The site on the bacterial protein TubG posed a problem of mixed chemistry: small hydrophobic side chains lay along exposed strands, among histidines, arginines and a polar loop. A binder had to cover the greasy surface without stranding polar groups away from water. No assay was involved, and all structures and outcomes described here were computed predictions.

Target sequence: MFDATRYLERIGVSAGTPLAALHRAHLEAVPFENLDIHLKRPIRLDEAAFFEKVVLQRRGGFCYELNGLFARLLRTLGYRVTLLSARVASRPDGSAYGPDFDHLALLVEDASGRWLADVGFGECFLEPLRLDERGVQTQDGRGHRLVEDAEGLVVWREAASGDWKAQYVVSLIPRELGDFAAMCHHQQTSPESHFTQRRLCTRTTPDGRITLKEGALVVTSGGARHEQRLPDEAAWRAALTRHFGITLPSGG

Starting minibinder, 68 residues: MEEFIKEYDEIVEDFLEKYSIVMNLIKNNKSPATLRNLLEIFLPVLFEDFEMKLRELYKKYIEEIKKQ

Here is the predicted structure of the unmutated complex.
Amino acid sequence: MFDATRYLERIGVSAGTPLAALHRAHLEAVPFENLDIHLKRPIRLDEAAFFEKVVLQRRGGFCYELNGLFARLLRTLGYRVTLLSARVASRPDGSAYGPDFDHLALLVEDASGRWLADVGFGECFLEPLRLDERGVQTQDGRGHRLVEDAEGLVVWREAASGDWKAQYVVSLIPRELGDFAAMCHHQQTSPESHFTQRRLCTRTTPDGRITLKEGALVVTSGGARHEQRLPDEAAWRAALTRHFGITLPSGG
Amino acid sequence: MEEFIKEYDEIVEDFLEKYSIVMNLIKNNKSPATLRNLLEIFLPVLFEDFEMKLRELYKKYIEEIKKQ
Repeated sequence: MFDATRYLERIGVSAGTPLAALHRAHLEAVPFENLDIHLKRPIRLDEAAFFEKVVLQRRGGFCYELNGLFARLLRTLGYRVTLLSARVASRPDGSAYGPDFDHLALLVEDASGRWLADVGFGECFLEPLRLDERGVQTQDGRGHRLVEDAEGLVVWREAASGDWKAQYVVSLIPRELGDFAAMCHHQQTSPESHFTQRRLCTRTTPDGRITLKEGALVVTSGGARHEQRLPDEAAWRAALTRHFGITLPSGG
Repeated sequence: MEEFIKEYDEIVEDFLEKYSIVMNLIKNNKSPATLRNLLEIFLPVLFEDFEMKLRELYKKYIEEIKKQ
């Protein structure tokens, strides 16, 4: 049973917290991770399953799980939320995009306007973007912008280098969670999917990011970066528990 | 054993460089959130990696002595 109070506790905020702060709090508390795929645990597109995994078991997930669950929280809190399909940029210059339903993003509406929200892309904007603003929207010194072109509405993000990189193109056609089922299945089963190839667990920190990948832990803060080599599975699992609060069962 | 000393110096130099960068960030930073991240996450990871690299080097050196 979905419980908004437990969700808010999971991400460390109170009931009256504004949307932008909810978005940031989720990104800091809930990692983007693909670990169930590597544990051979099917990922079901089911809100009760999302709540159990992310809130009660204190796991993360990938885009369908994270944004699907965040949508339920926001609806419970009184926001109007629409699920959107997005095609992930396969090239940072915006010249090529993946298939429909490759990503799930959120349209959130309140008294102040329409917002693009996304807690499931991994590294992207920290607070919702104004959907109708075409100029640069800066968050923590990093630019973001929404540009219409032949592909649709494209999300661009300024890298630390100053280069602009295409993230995904979003369709404003309203979708339901079930519409993502075929692509979700593809992402967790295809050897061509990045998610089946290597384990990843990553989350936002107050001024950077912490990422656990195969054999390494990467931390960033204010432009500083350090990569710690992890020599074996025990070290990797210890880092997972220490920095993400996740303890996986013995590989059985 | 000149290789041991060289490897030891490399580990120490890398650590000191990153430690210096972090200390400068702390000195010049106004944000409690950034300071918390540096102290609770970044520095502990840096120190743990430094310790681990030294322990691996000690084990390697001991094993080479045992082969002689």

The starting design met the target mainly through its second helix, with some help from the first. A script chose the changes, making each variant from the best design so far.

The first variant combined Ile41Leu and Phe42Ile in the second helix. Ile41 had only grazed the target, while Phe42 had lain across target Val219, Thr220, Ser221, Ala224, Arg225 and His226. The pair scored far below the start and gave no reliable binding pose. Loss of the broad ring was a plausible cause, but the two changes could not be separated.

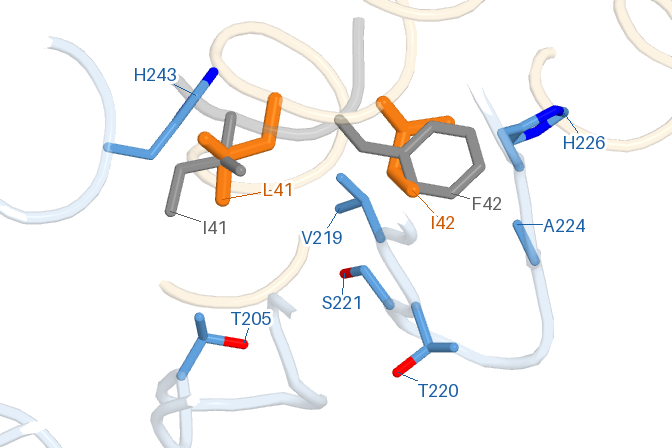
Ile41Leu and Phe42Ile near target Thr205, Val219 and His226, with old side chains gray, new ones orange and target residues blue. Each close-up shows one of several predicted models, with close polar atoms joined by dashes; the text goes by what most predictions agree on, which may be fewer bonds.

Phe42Thr changed only the ring that covered those target strands. It was predicted to impair binding severely, and the binder could not be placed with confidence. A short, polar side chain probably could not span the same surface.

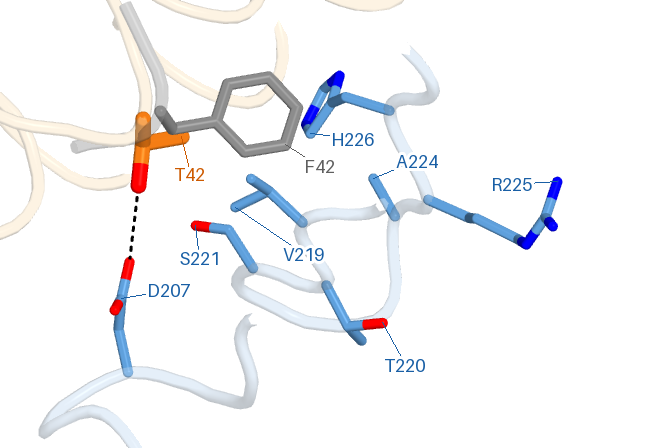
Phe42Thr beside target Val219, Ala224 and His226.

Asp49Leu replaced a second-helix carboxylate that hydrogen-bonded to target His226 and rested against Gln228. This variant scored far below the start. No dependable pose emerged, perhaps because leucine, though similar in shape, could not accept the hydrogen bond.

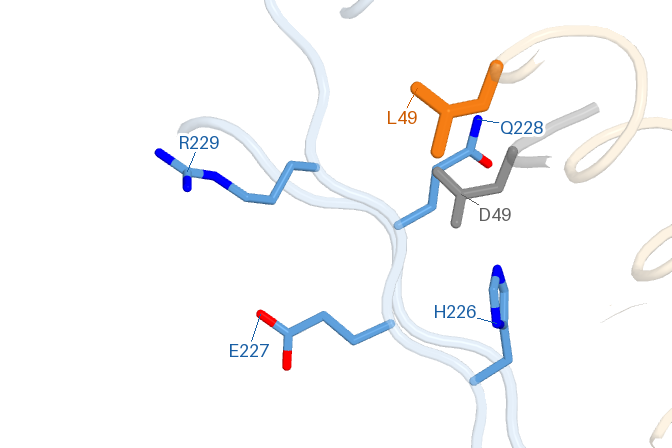
Asp49Leu beside target His226 and Gln228.

Leu25Lys altered a first-helix residue that brushed target Ser221, Gly222 and Ala224. The change was predicted to improve binding and was carried forward. Lys25 settled against target Ala224, binder Arg36 reached target Pro206, and binder Asn37 gained a hydrogen bond to the backbone of target Thr220, although binder Lys18 lost its bond to target His226. Lysine may have suited this rim by offering a carbon chain for packing and a charged tip for water.

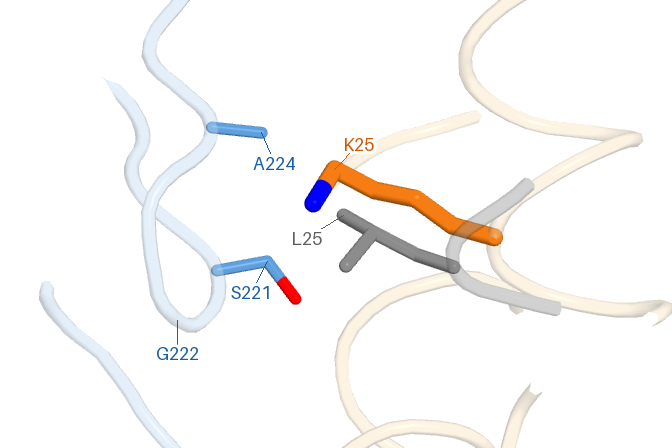
Leu25Lys near target Ser221, Gly222 and Ala224.

Phe42Met put a flexible chain in place of the ring lying between target Val219 and His226. It scored below the best design so far. Met42 held only target Val219, while binder Lys25 and Leu38 lost touch with target Ala224 and Ser221, respectively. Hydrophobic character alone seemed insufficient here.

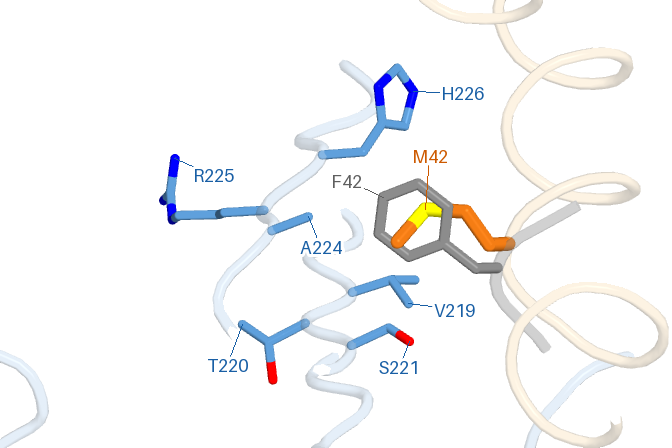
Phe42Met with target Val219, Ser221 and His226.

Ile41Leu was then made alone, at a residue that now nestled against target Thr205, Ile210 and Val219. Predicted binding was greatly impaired, with no trustworthy pose. Since the two residues are isomers, the position of the branch probably mattered to the fit in this design.

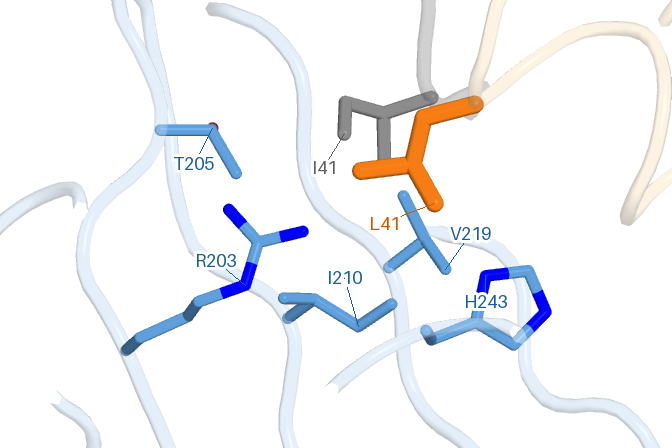
Ile41Leu among target Thr205, Ile210 and Val219.

Leu46Tyr enlarged a second-helix side chain that leaned on target His226. The variant scored far below the best design so far. Tyr46 still met the histidine, but binder Lys25 left target Ala224, binder Thr34 left target Asp207, and binder Asn37 bonded to the backbone of Asp207 instead of its side chain. The stiff, bulky ring may have shifted the whole binder.

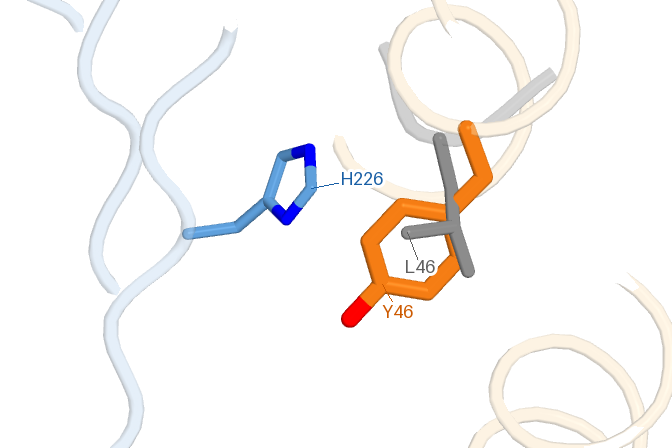
Leu46Tyr next to target His226.

Asn37Trp and Glu48Asp came together in the second helix. Asn37 had hydrogen-bonded to target Thr205, Asp207, Ser221 and the Thr220 backbone; Glu48 had formed a salt bridge with target Arg242 and a hydrogen bond with His243. A large impairment of binding was predicted, and the pose was uncertain. Tryptophan was unlikely to reproduce the compact polar network, though this variant did not isolate its effect.

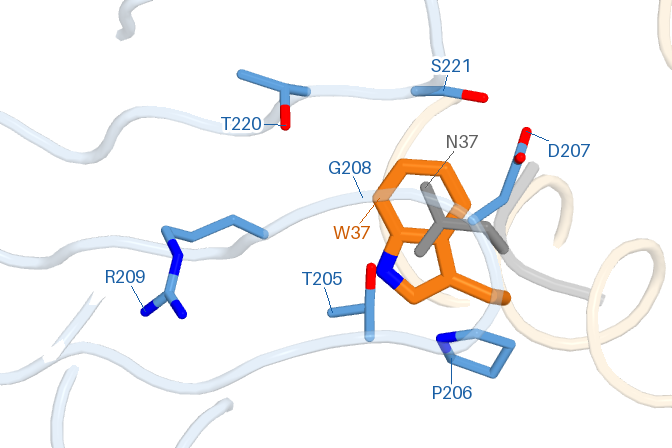
Asn37Trp near target Thr205, Asp207 and Ser221.

Phe42Met was next paired with Glu48Asp, changing both the ring on the target strands and the partner of target Arg242 and His243. Together they scored far below the best design so far and yielded no credible pose. Phe42Met alone had cost less, so shortening the acid may have added strain to an already weakened interface.

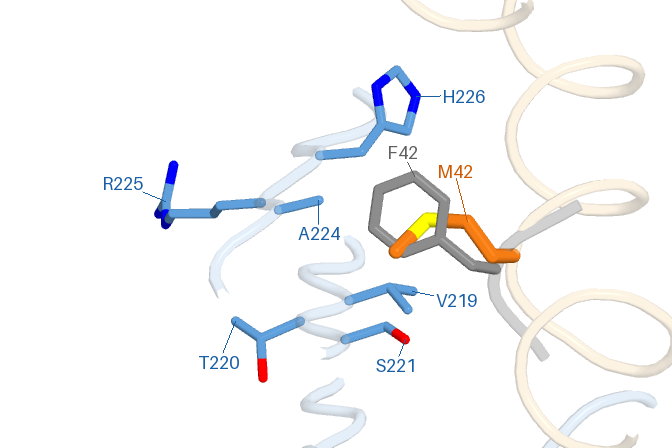
Phe42Met against target Val219, Ala224 and His226.

Leu46Met exchanged the leucine on target His226 for an unbranched side chain. It scored above the best design so far and was kept. Met46 touched the same histidine, so the contacts did not explain the gain. A flexible thioether might have fitted the ring more comfortably than leucine or tyrosine.

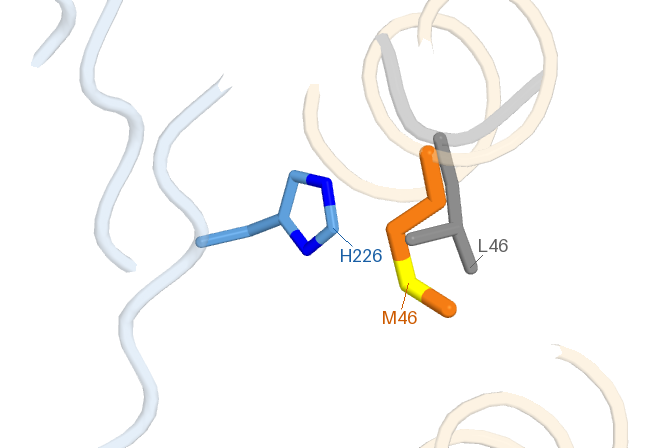
Leu46Met next to target His226.

Ile21Glu in the first helix and Pro32Glu in the second replaced residues that had no lasting contact with the target at this stage. The pair was predicted to improve binding, and both were retained. Neither glutamate formed a persistent contact. A more polar surface or a better-behaved helix could have helped, but neither change could be credited separately.

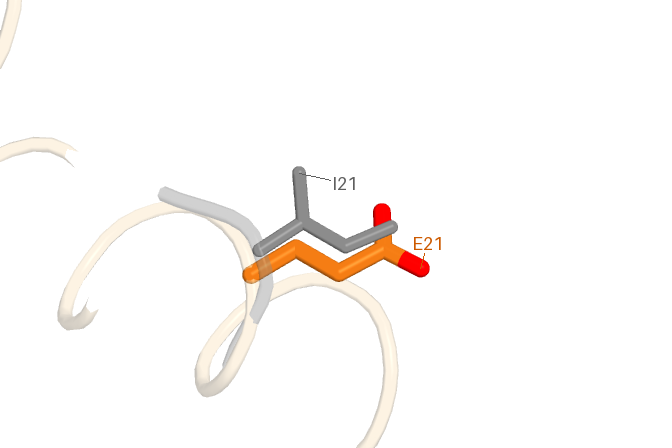
Ile21Glu, with no target residue close enough to be drawn.

Glu48Asp, now alone, shortened the acid that engaged target Arg242 and His243. It scored about level with the best design so far and was not adopted. Asp48 lost His243 but preserved the salt bridge to Arg242, suggesting that the charge pairing was enough when the rest of the interface was intact.

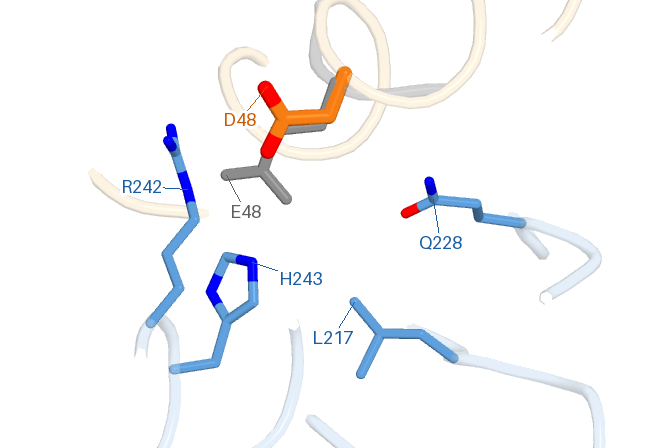
Glu48Asp facing target Arg242 and His243.

Ala33Leu and Arg36Ala changed two second-helix residues that both rested on target Pro206. This combination was predicted to impair binding heavily. Leu33 stayed on the proline, Ala36 made no stable contact, and binder Asn37 gained packing against target Ser221. Crowding by leucine, loss of the arginine, or both could have been responsible.

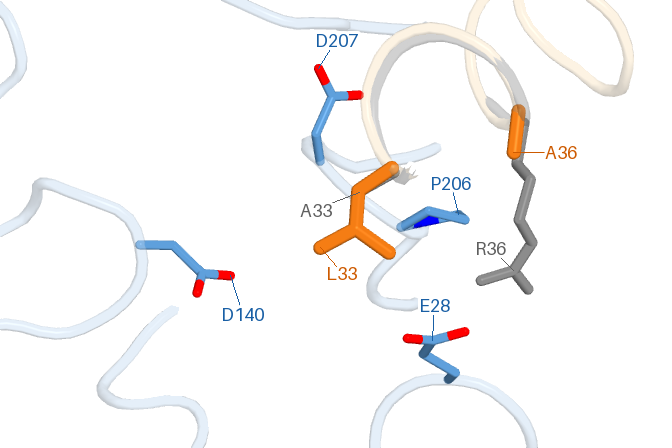
Ala33Leu and Arg36Ala near target Pro206 and Asp207.

Phe42Trp enlarged the ring that spanned the target strands from Val219 to His226. The result scored below the best design so far. Trp42 reached the same residues and binder Glu56 picked up target Pro231, but binder Thr34 and Leu38 lost their packing against target Asp207 and Ser221. The larger ring probably eased the neighbouring stretch of helix away.

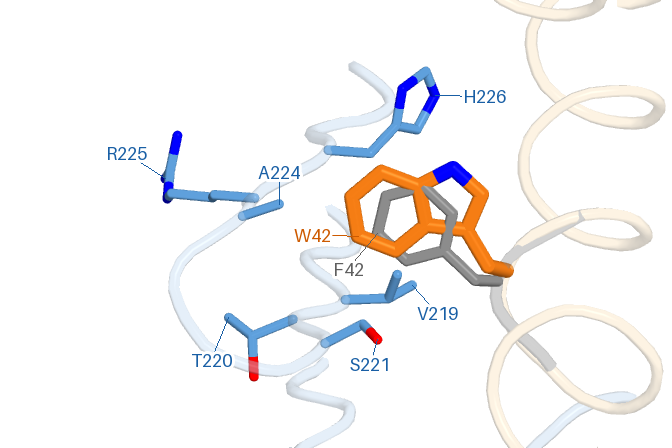
Phe42Trp over target Val219, Ser221 and His226.

Glu48Tyr removed the charge facing target Arg242 and His243. Binding was predicted to be impaired. Tyr48 lay against Arg242 without a salt bridge or a bond to His243, and binder Met52 lost target Pro231. Together with the aspartate result, this pointed to a preference for an acid.

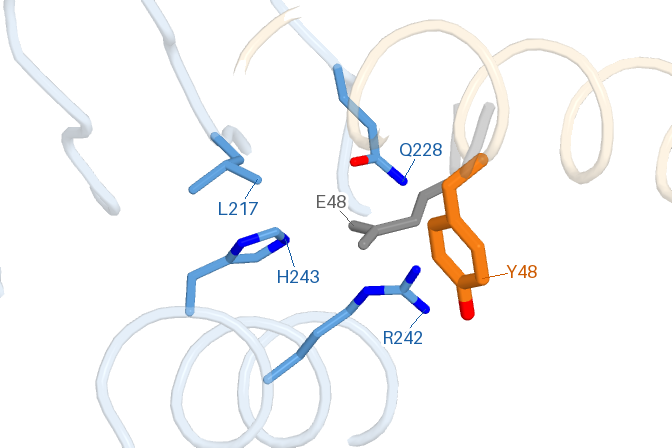
Glu48Tyr facing target Arg242 and His243.

Thr34Tyr replaced a small second-helix residue hydrogen-bonded to target Asp207. It scored below the best design so far. Tyr34 still touched Asp207, but neither it nor binder Asn37 hydrogen-bonded to that side chain. Asn37 gained a bond to target Ser221, which binder Leu38 no longer touched. Tyrosine likely held its hydroxyl too far out for this loop.

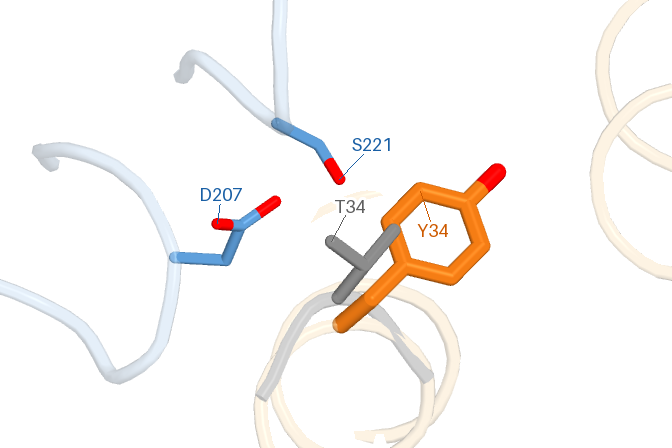
Thr34Tyr near target Asp207 and Ser221.

Asn37Gly was combined with Ile41Leu. Asn37 had bonded to target Thr205, Asp207 and the Thr220 backbone, and Ile41 had touched Thr205. The variant was predicted to impair binding. Gly37 scarcely reached the target, binder Thr34 lost its bond to target Asp207, and binder Arg36 left target Pro206. Leu41 packed against target Thr205, Ile210 and Val219, and new hydrogen bonds formed to target Ser221 and Gly222. Leucine could thus be accommodated in this setting, but the gains apparently did not repay the lost polar network.

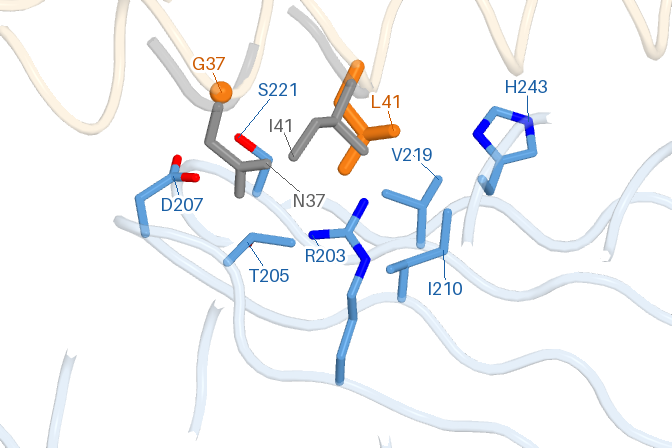
Asn37Gly and Ile41Leu among target Thr205, Asp207, Ile210 and Val219.

Ala33Ser added a hydroxyl to the small residue on target Pro206. Predicted binding was essentially unchanged, and alanine stayed. Ser33 kept the proline contact while binder Glu56 gained one with target Pro231, suggesting that either small side chain fitted.

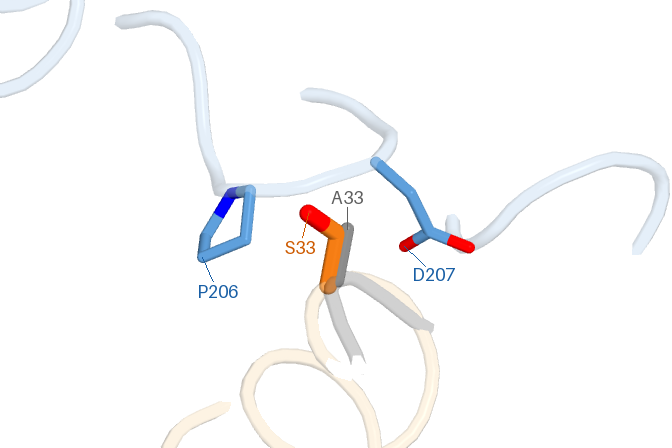
Ala33Ser beside target Pro206 and Asp207.

The best design overall carried Ile21Glu, Leu25Lys, Pro32Glu and Leu46Met. It scored far above the start, with a confidently predicted interface.

Final sequence: MEEFIKEYDEIVEDFLEKYSEVMNKIKNNKSEATLRNLLEIFLPVMFEDFEMKLRELYKKYIEEIKKQ

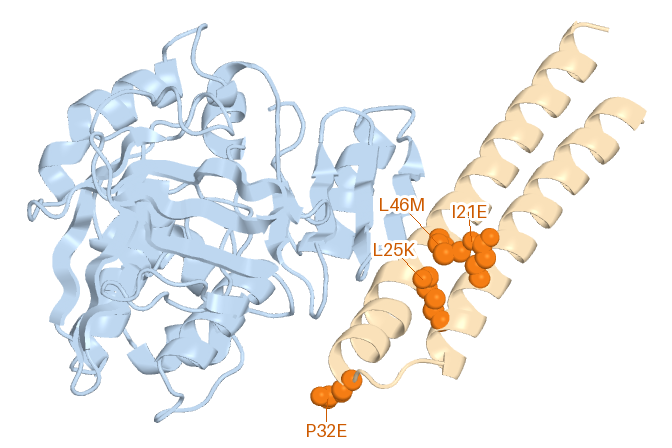
The whole final complex, with the target pale blue, the binder pale orange and the side chains that differ from the start as orange spheres.

The predictions favored a helix with a hydrophobic middle and polar anchors on either side. In the middle, binder Phe42 covered the target strands better than any smaller or larger replacement tried, supported by Leu38, Ile41 and Val45. Target His226 was best served by flexible Met46 and hydrogen-bonding Asp49 on the binder. On one side, the target loop from Thr205 to Asp207 suited compact polar residues, binder Thr34 and Asn37, with alanine or serine at position 33 and Arg36 alongside. On the other, target Arg242 favored an acid at binder position 48.

Away from this core, the predictions favored lysine at binder position 25 and the glutamate pair at 21 and 32, although none held a steady target contact in the final complex. They argued against tyrosine at 34, 46 or 48, leucine at 49 or as a lone change at 41, and the combinations that removed Asn37 or Arg36.